Reading a binding site on MutT, one round at a time

What can a binder do with a glutamate that sits on a helix near the very end of its target's chain? That residue belongs to the DNA mismatch repair protein MutT from Deinococcus, and the binder is a nanobody, a small antibody domain that reaches its target mainly through three loops, CDR1, CDR2 and CDR3. Every structure and every outcome below is computed from modelled complexes; none is measured.

Target, MutT: MQRVRAILIEKDHVALIHREKMLEGAPVQYYVFPGGGIEAGETPEEGVRREILEELGLEIEVSSLFAELHGQSHEGFFVCKVRGGTFGTGQGPEFSGLGNGTYTPVWVPLSRLADLPVLPEAVKTRLLETHF
Starting nanobody: QVQLVESGGGLVQPRGSLRLSCAASGFDLSDNLMSWYRQAPGKEREMVSTIFWLSGRTNYSDSVKGRFTISRDNAKNTVYLHMNSLKPEDTAVYYCNALSPDEFPWGQGTQVTVSS

A model of the two together, with the target as the first chain:
């Protein structure tokens, strides 16, 4: 497993990252689950805890594996529970000076997910079919 | 790696019809939002239509609503754009795109020319 993502649900809202960027002159926007690459010497759980603290400013407990995808990289999606911190206080990728577009943490109502470009779609679909 | 190959472009008369195809290889499309974009000479590339692969939910730009239909064939890993009631303003290179969290592969494009 090379990458990890969190499924964080509170009060019928899911925590996502809103991305906006320009690709070949076309504006593109979409939503992804917060997370990133596992670092050397980390377990998947350690990686997702680190990524969520960095991106969202939240302390989490990792409960279970929700989904795995085998695309260009092996990616795990974990059900998590908030244990502390303050949403939106992370030191996310914007501090790295890396390039094109914006990253904005947001709480998105589950009732609106079907109509939003949330990726990967397989995980969005499973989330919509799952009772939390 | 991920490869997208568009085909089906050509010269067509006004009010004519054309079907574009985008064949995908090197990945499972089930994790993607698939799109058609177009770029007319001297203009920026613009979204034409999108389809969520799993749900089949579609969106269209206002300029093509009611004239164009996006569809997919799961067995062939292929996205189609059915273009009807074509206008000279639809003349452009049409590009297929696969949107995922980490990459945004484009096809090489296929030329559509609607004669005036």
């Amino acid at each position: 497993m090379q990458r990890v993502r969190a499924i964080l649900i509170e009060k019928d809202h899911v925590a996502l990252i809103h991305r906006e960027k320009m690709l070949e002159g076309a504006p593109v926007q979409y939503y992804v689950f917060p997370g990133g690459g596992i670092e050397a010497g980390e377990t998947p759980e350690e990686g997702v805890r680190r990524e969520i603290l960095e991106e969202l400013g939240l302390e989490i407990e990792v409960s279970s594996l929700f989904a795995e995808l085998h695309g260009q990289s092996h990616e795990g999606f974990f059900v998590c529970k908030v244990r502390g911190g303050t949403f939106g206080t992370g030191q996310g990728p914007e501090f790295s000076g890396l390039g094109n577009g914006t990253y904005t943490p947001v709480w998105v109502p589950l009732s609106r997910l079907a109509d939003l470009p949330v990726l990967p779609e397989a995980v969005k679909t499973r989330l919509l079919e799952t009772h939390f | 790696q991920v490869q997208l190959v568009e085909s089906g472009g050509g010269l067509v008369q006004p009010r004519g019809s054309l079907r574009l195809s985008c064949a995908a290889s090197g990945f499972d499309l089930s994790d993607n939002l698939m799109s058609w974009y177009r770029q007319a000479p001297g203009k920026e590339r613009e979204m034409v239509s999108t389809i969520f692969w799993l749900s089949g939910r579609t969106n269209y730009s206002d300029s093509v609503k009611g004239r164009f239909t996006i569809s997919r064939d799961n067995a062939k890993n292929t996205v189609y754009l059915h273009m009807n009631s074509l206008k000279p303003e639809d003349t452009a290179v049409y590009y297929c795109n696969a949107l995922s969290p980490d990459e945004f592969p484009w096809g090489q494009g296929t030329q559509v020319t609607v004669s005036s």

Residues are numbered sequentially along each chain. The glutamate is the target's Glu121. In the starting model, Trp53, Leu54 and Ser55 of the binder's CDR2 hydrogen-bond to it through their backbones, and Ser55 adds its side chain. CDR3 covers a greasier patch around the target's Tyr30 and Leu119, with Lys21 at its edge. In each round, mutations are made to the template, the best design so far, and a design that does better becomes the new template.

1. What happens when the template takes D31E in CDR1 with D102K and F104L in CDR3? Asp31 packs on the target's Pro120, Asp102 has no steady partner, and Phe104 packs on Lys21, Leu23 and Tyr30.
Result: The triple mutant underperforms the template in silico, so the template stays. The model places none of the three new side chains reliably, so the contacts cannot say which mutation matters.

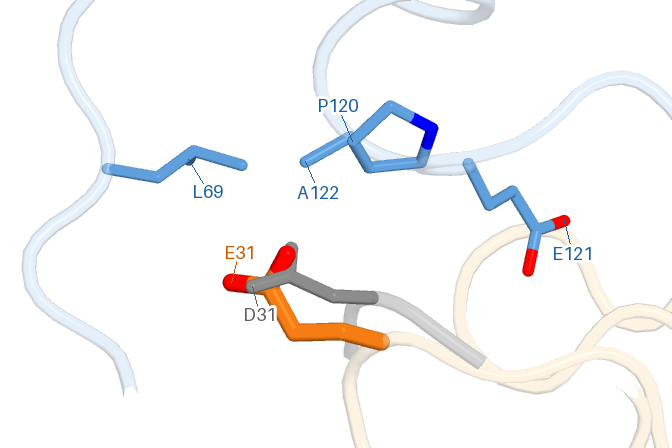
Close-up of D31E, with the old side chain in gray, the new one in orange, and the target's Leu69, Pro120, Glu121 and Ala122 in blue. Here and below, any dashes link polar atoms that lie close in one sampled model; the discussion ignores those that don't recur across predictions.

2. How does the template respond to F52L and R57K in CDR2 plus D102Y in CDR3? Phe52 packs on the target's Leu116, Pro117 and Glu121. Arg57 forms a salt bridge with Asp115 and also contacts Ala114, while Asp102 still has no steady partner.
Result: This design outperforms the template in silico and replaces it. Leu52 keeps Pro117 and Glu121, Lys57 keeps the salt bridge, and Tyr102 packs on Arg3 and Glu75 and hydrogen-bonds to Glu75. A likely reason is that tyrosine offers both a ring and a hydroxyl where aspartate found no partner.

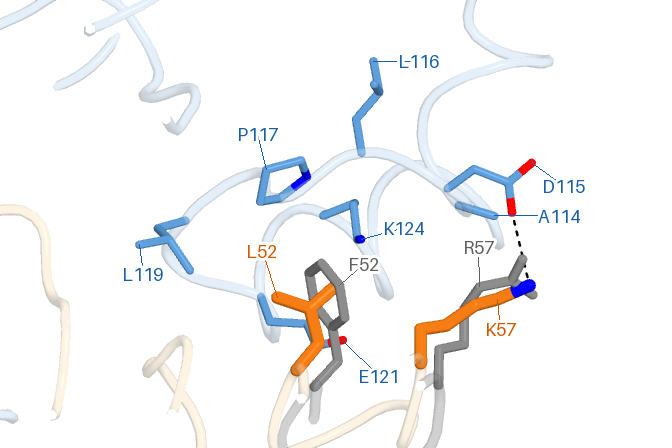
Close-up of F52L and R57K beside the target's Ala114, Asp115, Leu116, Pro117, Leu119, Glu121 and Lys124.

3. What do L52R in CDR2 and L99V and Y102H in CDR3 do together? Leu52 packs on the target's Pro117 and Glu121, Leu99 on Tyr30 and Leu119, and Tyr102 holds Arg3 and Glu75.
Result: The model makes this variant far less likely to bind, and the template stays. No new contact is placed with confidence. One plausible cause is the charged arginine, which replaces a greasy side chain against Pro117.

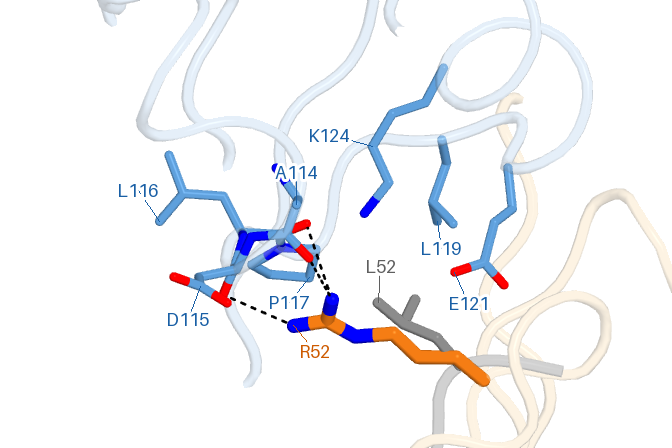
Close-up of L52R beside the target's Ala114, Asp115, Leu116, Pro117, Leu119, Glu121 and Lys124.

4. Can the template take S55N in CDR2 and L99A in CDR3? Ser55 hydrogen-bonds to the target's Glu121 through both backbone and side chain, and Leu99 packs on Tyr30 and Leu119.
Result: The pair is predicted to destabilize the complex strongly, and the template is kept. Neither new residue has a dependable position. Alanine is much smaller than leucine, so lost packing may contribute, though S55N could equally be to blame.

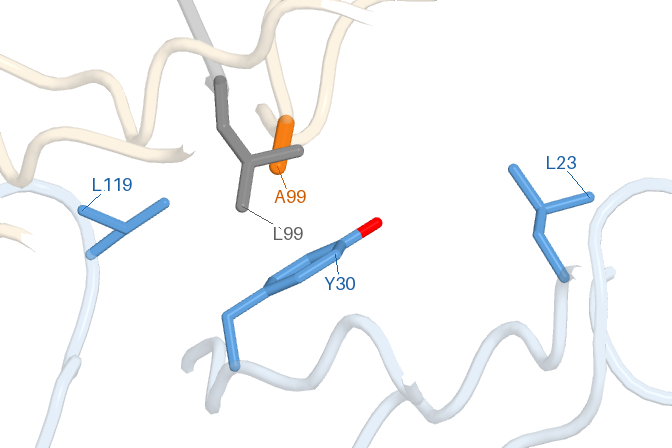
Close-up of L99A beside the target's Leu23, Tyr30 and Leu119.

5. What follows from N32F in CDR1 and L99I in CDR3? Asn32 only grazes the target's Leu119, while Leu99 packs on Tyr30 and Leu119.
Result: By the model, this design is more likely to bind, and it becomes the template. Phe32 packs on Gln72, and Ile99 packs on Val28 and Tyr30. Nearby, Ser100 gains a hydrogen bond to Gln72 and Tyr102 packs there too. Isoleucine probably suits the spot because it keeps leucine's greasy bulk.

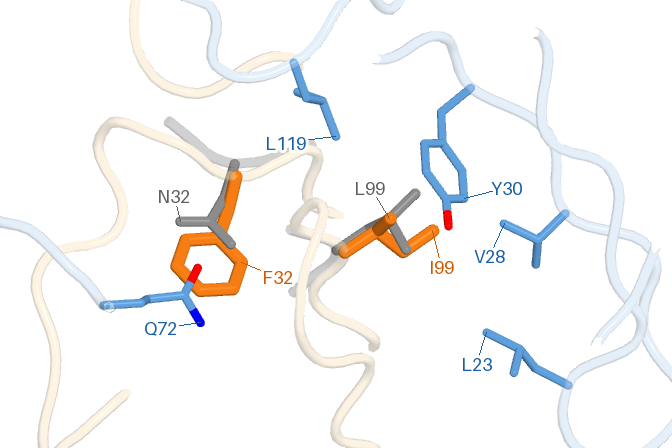
Close-up of L99I and N32F beside the target's Leu23, Val28, Tyr30, Gln72 and Leu119.

6. How does the template fare with D31H in CDR1, K57F in CDR2 and Y102F in CDR3? Asp31 packs on the target's Pro120, Lys57 pairs with Asp115, and Tyr102 packs on Arg3, Gln72 and Glu75 and hydrogen-bonds to Glu75.
Result: It underperforms in silico, and the template is unchanged. His31 adds Leu69 to its packing and Phe102 keeps its own, but the salt bridge to Asp115 and the hydrogen bond to Glu75 are gone. Phenylalanine has neither lysine's charge nor tyrosine's hydroxyl, which may explain the drop.

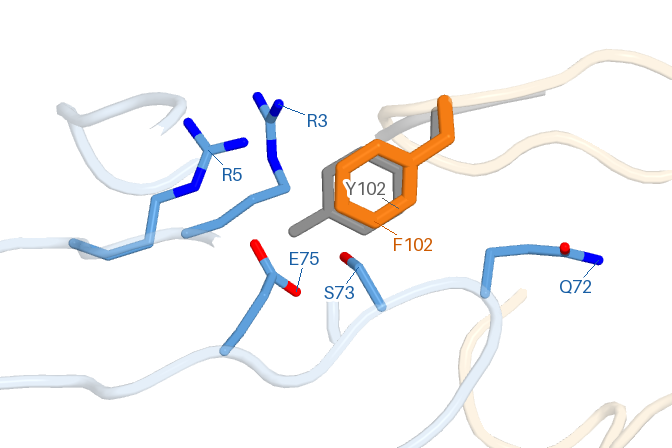
Close-up of Y102F beside the target's Arg3, Arg5, Gln72, Ser73 and Glu75.

7. What is the effect of D31N in CDR1 with E103L and F104E in CDR3? Asp31 packs on the target's Pro120, Glu103 only brushes Gln72, and Phe104 packs on Lys21, Leu23 and Tyr30.
Result: The trio is predicted to stabilize the complex, and it is carried forward. Asn31 keeps Pro120 and hydrogen-bonds to the backbone of Glu121 and Ala122, Leu103 packs on Gln72, and Glu104 forms a salt bridge with Lys21. Phe32 and Ser100 lose their contacts with Gln72. The new pairing of opposite charges at Lys21 is a reasonable, unisolated explanation.

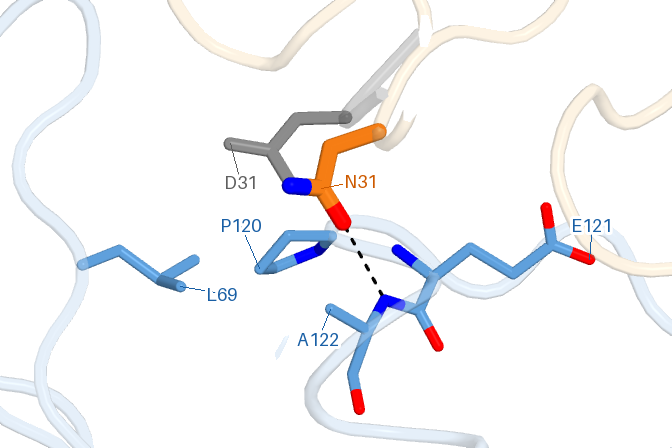
Close-up of D31N beside the target's Leu69, Pro120, Glu121 and Ala122.

8. What if three CDR2 positions change at once, through L52Y, W53Y and K57I? Leu52 packs on the target's Pro117 and Glu121, Trp53 hydrogen-bonds to Glu121 through its backbone, and Lys57 forms a salt bridge with Asp115.
Result: The model rates it less likely to bind, and the template remains. Tyr52 actually gains contacts, including hydrogen bonds to the backbone of Leu116 and Val118. However, the backbone bonds from positions 53 and 54 to Glu121 disappear, and Ile57 touches nothing steadily. Losing the positive charge opposite Asp115 may outweigh the gains.

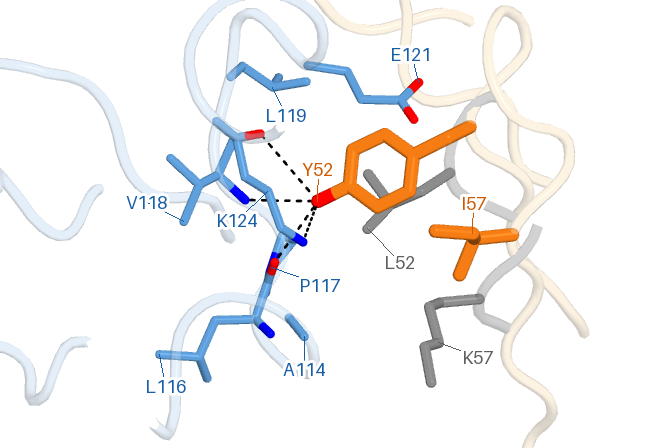
Close-up of L52Y and K57I beside the target's Ala114, Leu116, Pro117, Val118, Leu119, Glu121 and Lys124.

9. Where do M34V in CDR1 and P101S in CDR3 lead? Met34 has no steady target contact, and Pro101 packs on the target's Val32 and Leu119.
Result: The double mutant outperforms the template in silico and takes its place. Val34 still touches nothing, and Ser101 keeps only Val32. Elsewhere, Val2 packs on Gln72, Lys57 trades its salt bridge for a hydrogen bond to the backbone of Asp115, and Tyr102 trades its bond to Glu75 for one to the backbone of Gln72. These exchanges don't clearly explain the gain.

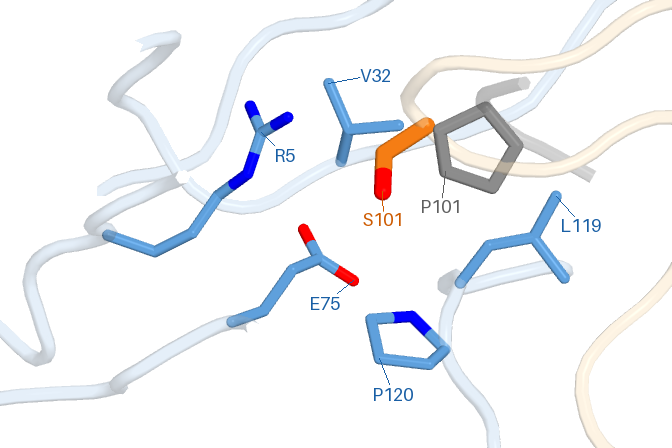
Close-up of P101S beside the target's Arg5, Val32, Glu75, Leu119 and Pro120.

10. How does the template take F32W in CDR1 and Y102I in CDR3? Phe32 barely reaches the target's Leu119. Tyr102 packs on Arg3, Gln72, Ser73 and Glu75 and hydrogen-bonds to the backbone of Gln72 and Ser73.
Result: The complex is predicted to be heavily destabilized, so the template holds. Trp32 makes only faint contacts, and Ile102 keeps Arg3 alone. Isoleucine has no polar group to replace tyrosine's hydrogen bonds, a likely part of the loss.

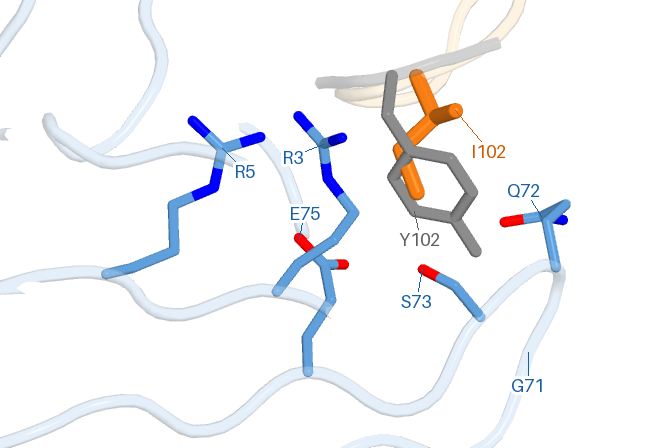
Close-up of Y102I beside the target's Arg3, Arg5, Gly71, Gln72, Ser73 and Glu75.

11. What do F27H in CDR1 and L52F and S55D in CDR2 bring? Phe27 scarcely meets the target's Gln72, Leu52 packs on Pro117 and Glu121, and Ser55 hydrogen-bonds to Glu121 through backbone and side chain.
Result: This version underperforms by a wide margin in silico, and the template stays. His27 packs on Gln72 and Phe52 adds Leu116, yet Asp55 keeps only its backbone bond. Its negative charge now lies close to that of Glu121, and repulsion between the two is the likeliest problem.

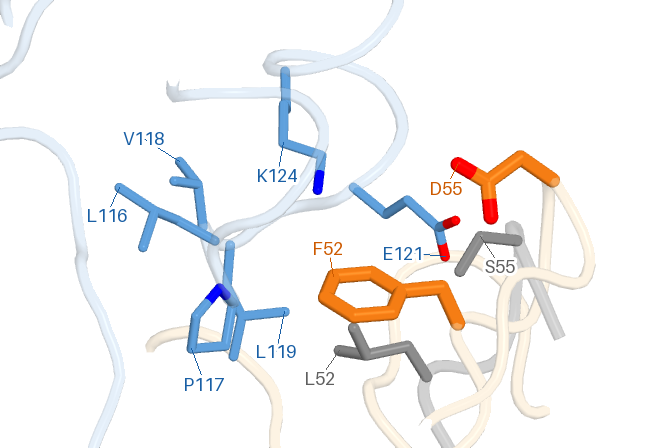
Close-up of L52F and S55D beside the target's Leu116, Pro117, Val118, Leu119, Glu121 and Lys124.

12. What becomes of the template with N31Y in CDR1 and S101I and Y102E in CDR3? Asn31 packs on the target's Pro120 and hydrogen-bonds to the backbone of Glu121 and Ala122. Ser101 packs on Val32, and Tyr102 spans Arg3, Gln72, Ser73 and Glu75.
Result: By the model it is far less likely to bind, and it is set aside. Tyr31 packs only on Leu69, Ile101 adds Arg5, and Glu102 still bonds to Ser73 but no longer packs on Glu75. A second negative charge near Glu75 may be unwelcome, though the lost Asn31 bonds could matter as much.

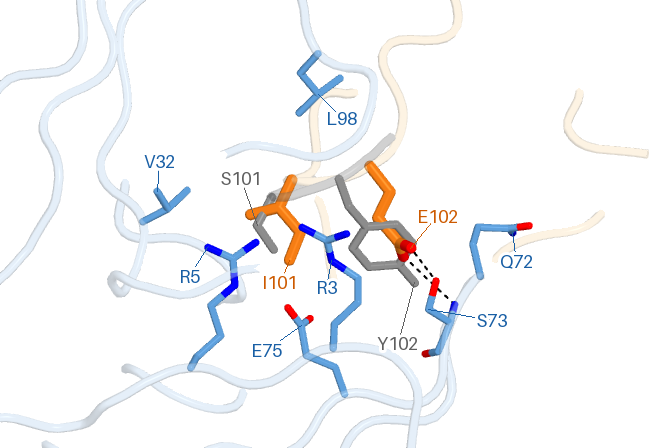
Close-up of Y102E and S101I beside the target's Arg3, Arg5, Val32, Gln72, Ser73, Glu75 and Leu98.

13. And K57S in CDR2 with Y102D in CDR3? Lys57 hydrogen-bonds to the backbone of the target's Asp115, and Tyr102 makes the same broad contacts as before.
Result: The pair is predicted to destabilize the complex severely, leaving the template in place. Ser57 reaches nothing steadily, and Asp102 retains just a hydrogen bond to Ser73. Aspartate is small and has no ring, which probably costs the packing.

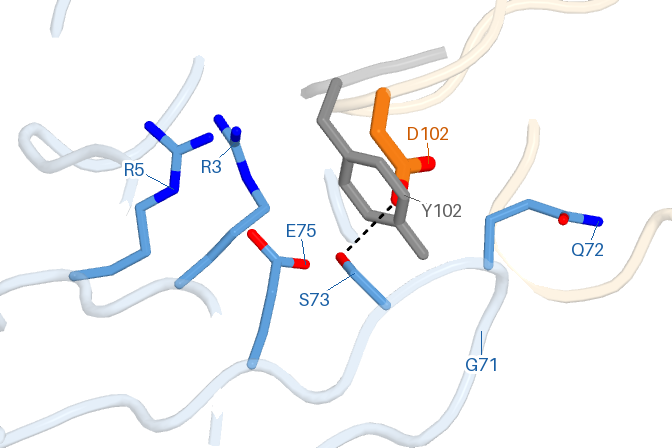
Close-up of Y102D beside the target's Arg3, Arg5, Gly71, Gln72, Ser73 and Glu75.

14. What changes with S100N and E104D, both in CDR3? Ser100 lightly touches the target's Tyr30 and Leu119, and Glu104 forms a salt bridge with Lys21.
Result: The model finds this design more likely to bind, and it becomes the template. Asp104 preserves the salt bridge, as its matching charge allows, while Asn100 only skims Leu119 and Trp106 loses its packing on Glu24. Nothing in these contacts accounts for the improvement.

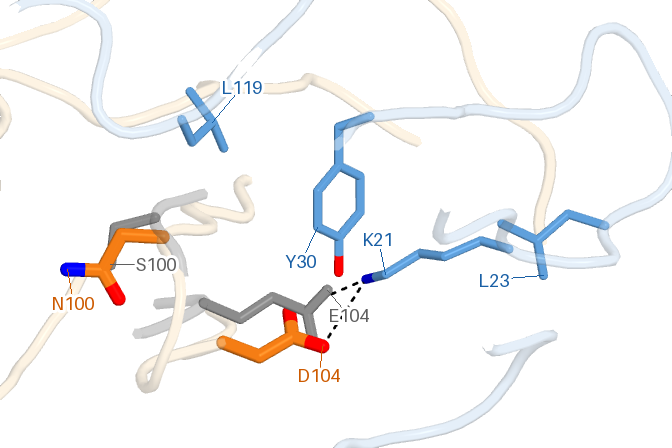
Close-up of E104D and S100N beside the target's Lys21, Leu23, Tyr30 and Leu119.

15. How does CDR2 cope with L52Y, W53Y and L54Q? Leu52 packs on the target's Pro117 and Glu121, Trp53 bonds to Glu121 through its backbone, and Leu54 does the same while packing on Glu121 and Ala122.
Result: The triple mutant falls far below the template in silico and is not kept. None of its new side chains is placed reliably. Glutamine is more polar than leucine and may suit the packing at Ala122 less well, but the three mutations cannot be separated.

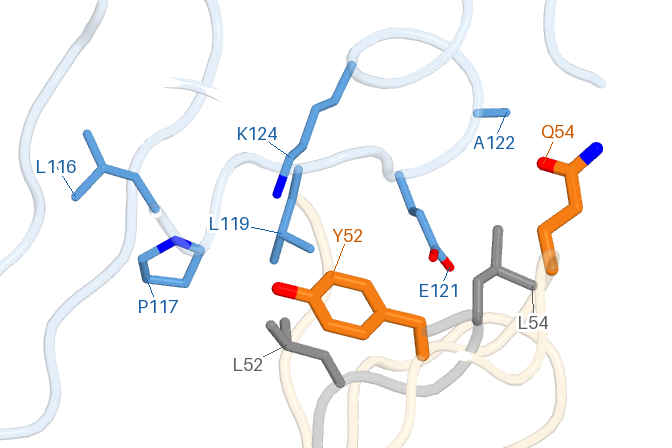
Close-up of L52Y and L54Q beside the target's Leu116, Pro117, Leu119, Glu121, Ala122 and Lys124.

The best design overall is therefore the one from round 14, predicted to be far better than the start.
Final nanobody: QVQLVESGGGLVQPRGSLRLSCAASGFDLSNFLVSWYRQAPGKEREMVSTILWLSGKTNYSDSVKGRFTISRDNAKNTVYLHMNSLKPEDTAVYYCNAINSYLDPWGQGTQVTVSS

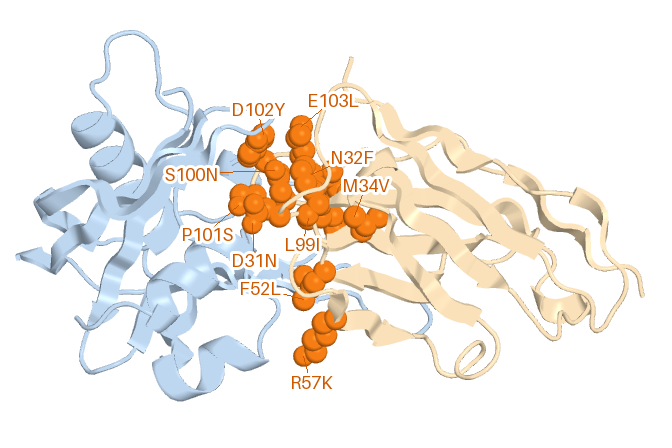
The whole final complex, with the target in pale blue, the binder in pale orange, and the side chains that differ from the start as orange spheres.

What does this target want from a binder? The predictions favor a CDR2 that holds Glu121 through the backbones of Trp53, Leu54 and Ser55, with a small, neutral serine at 55; asparagine and aspartate there both appear in heavily losing rounds. They favor leucine at 52 against Pro117, since arginine, tyrosine and phenylalanine all fail in later combinations. Position 57 seems to need a positive side chain near Asp115: lysine persists, while phenylalanine, isoleucine and serine do not.

In CDR1, asparagine at 31 is favored for its bonds to the backbone of Glu121 and Ala122. In CDR3, position 99 calls for a bulky greasy residue near Tyr30, with isoleucine preferred over valine or alanine, and position 104 for an acid facing Lys21. Tyrosine at 102 combines a ring with a hydroxyl beside Arg3, Gln72, Ser73 and Glu75, and no replacement tried there survives. The main things to avoid are added negative charge near Glu121 or Glu75 and lost bulk at 99. Most of these mutations were tested in groups, so each lesson is a well-supported guess, not an isolated effect.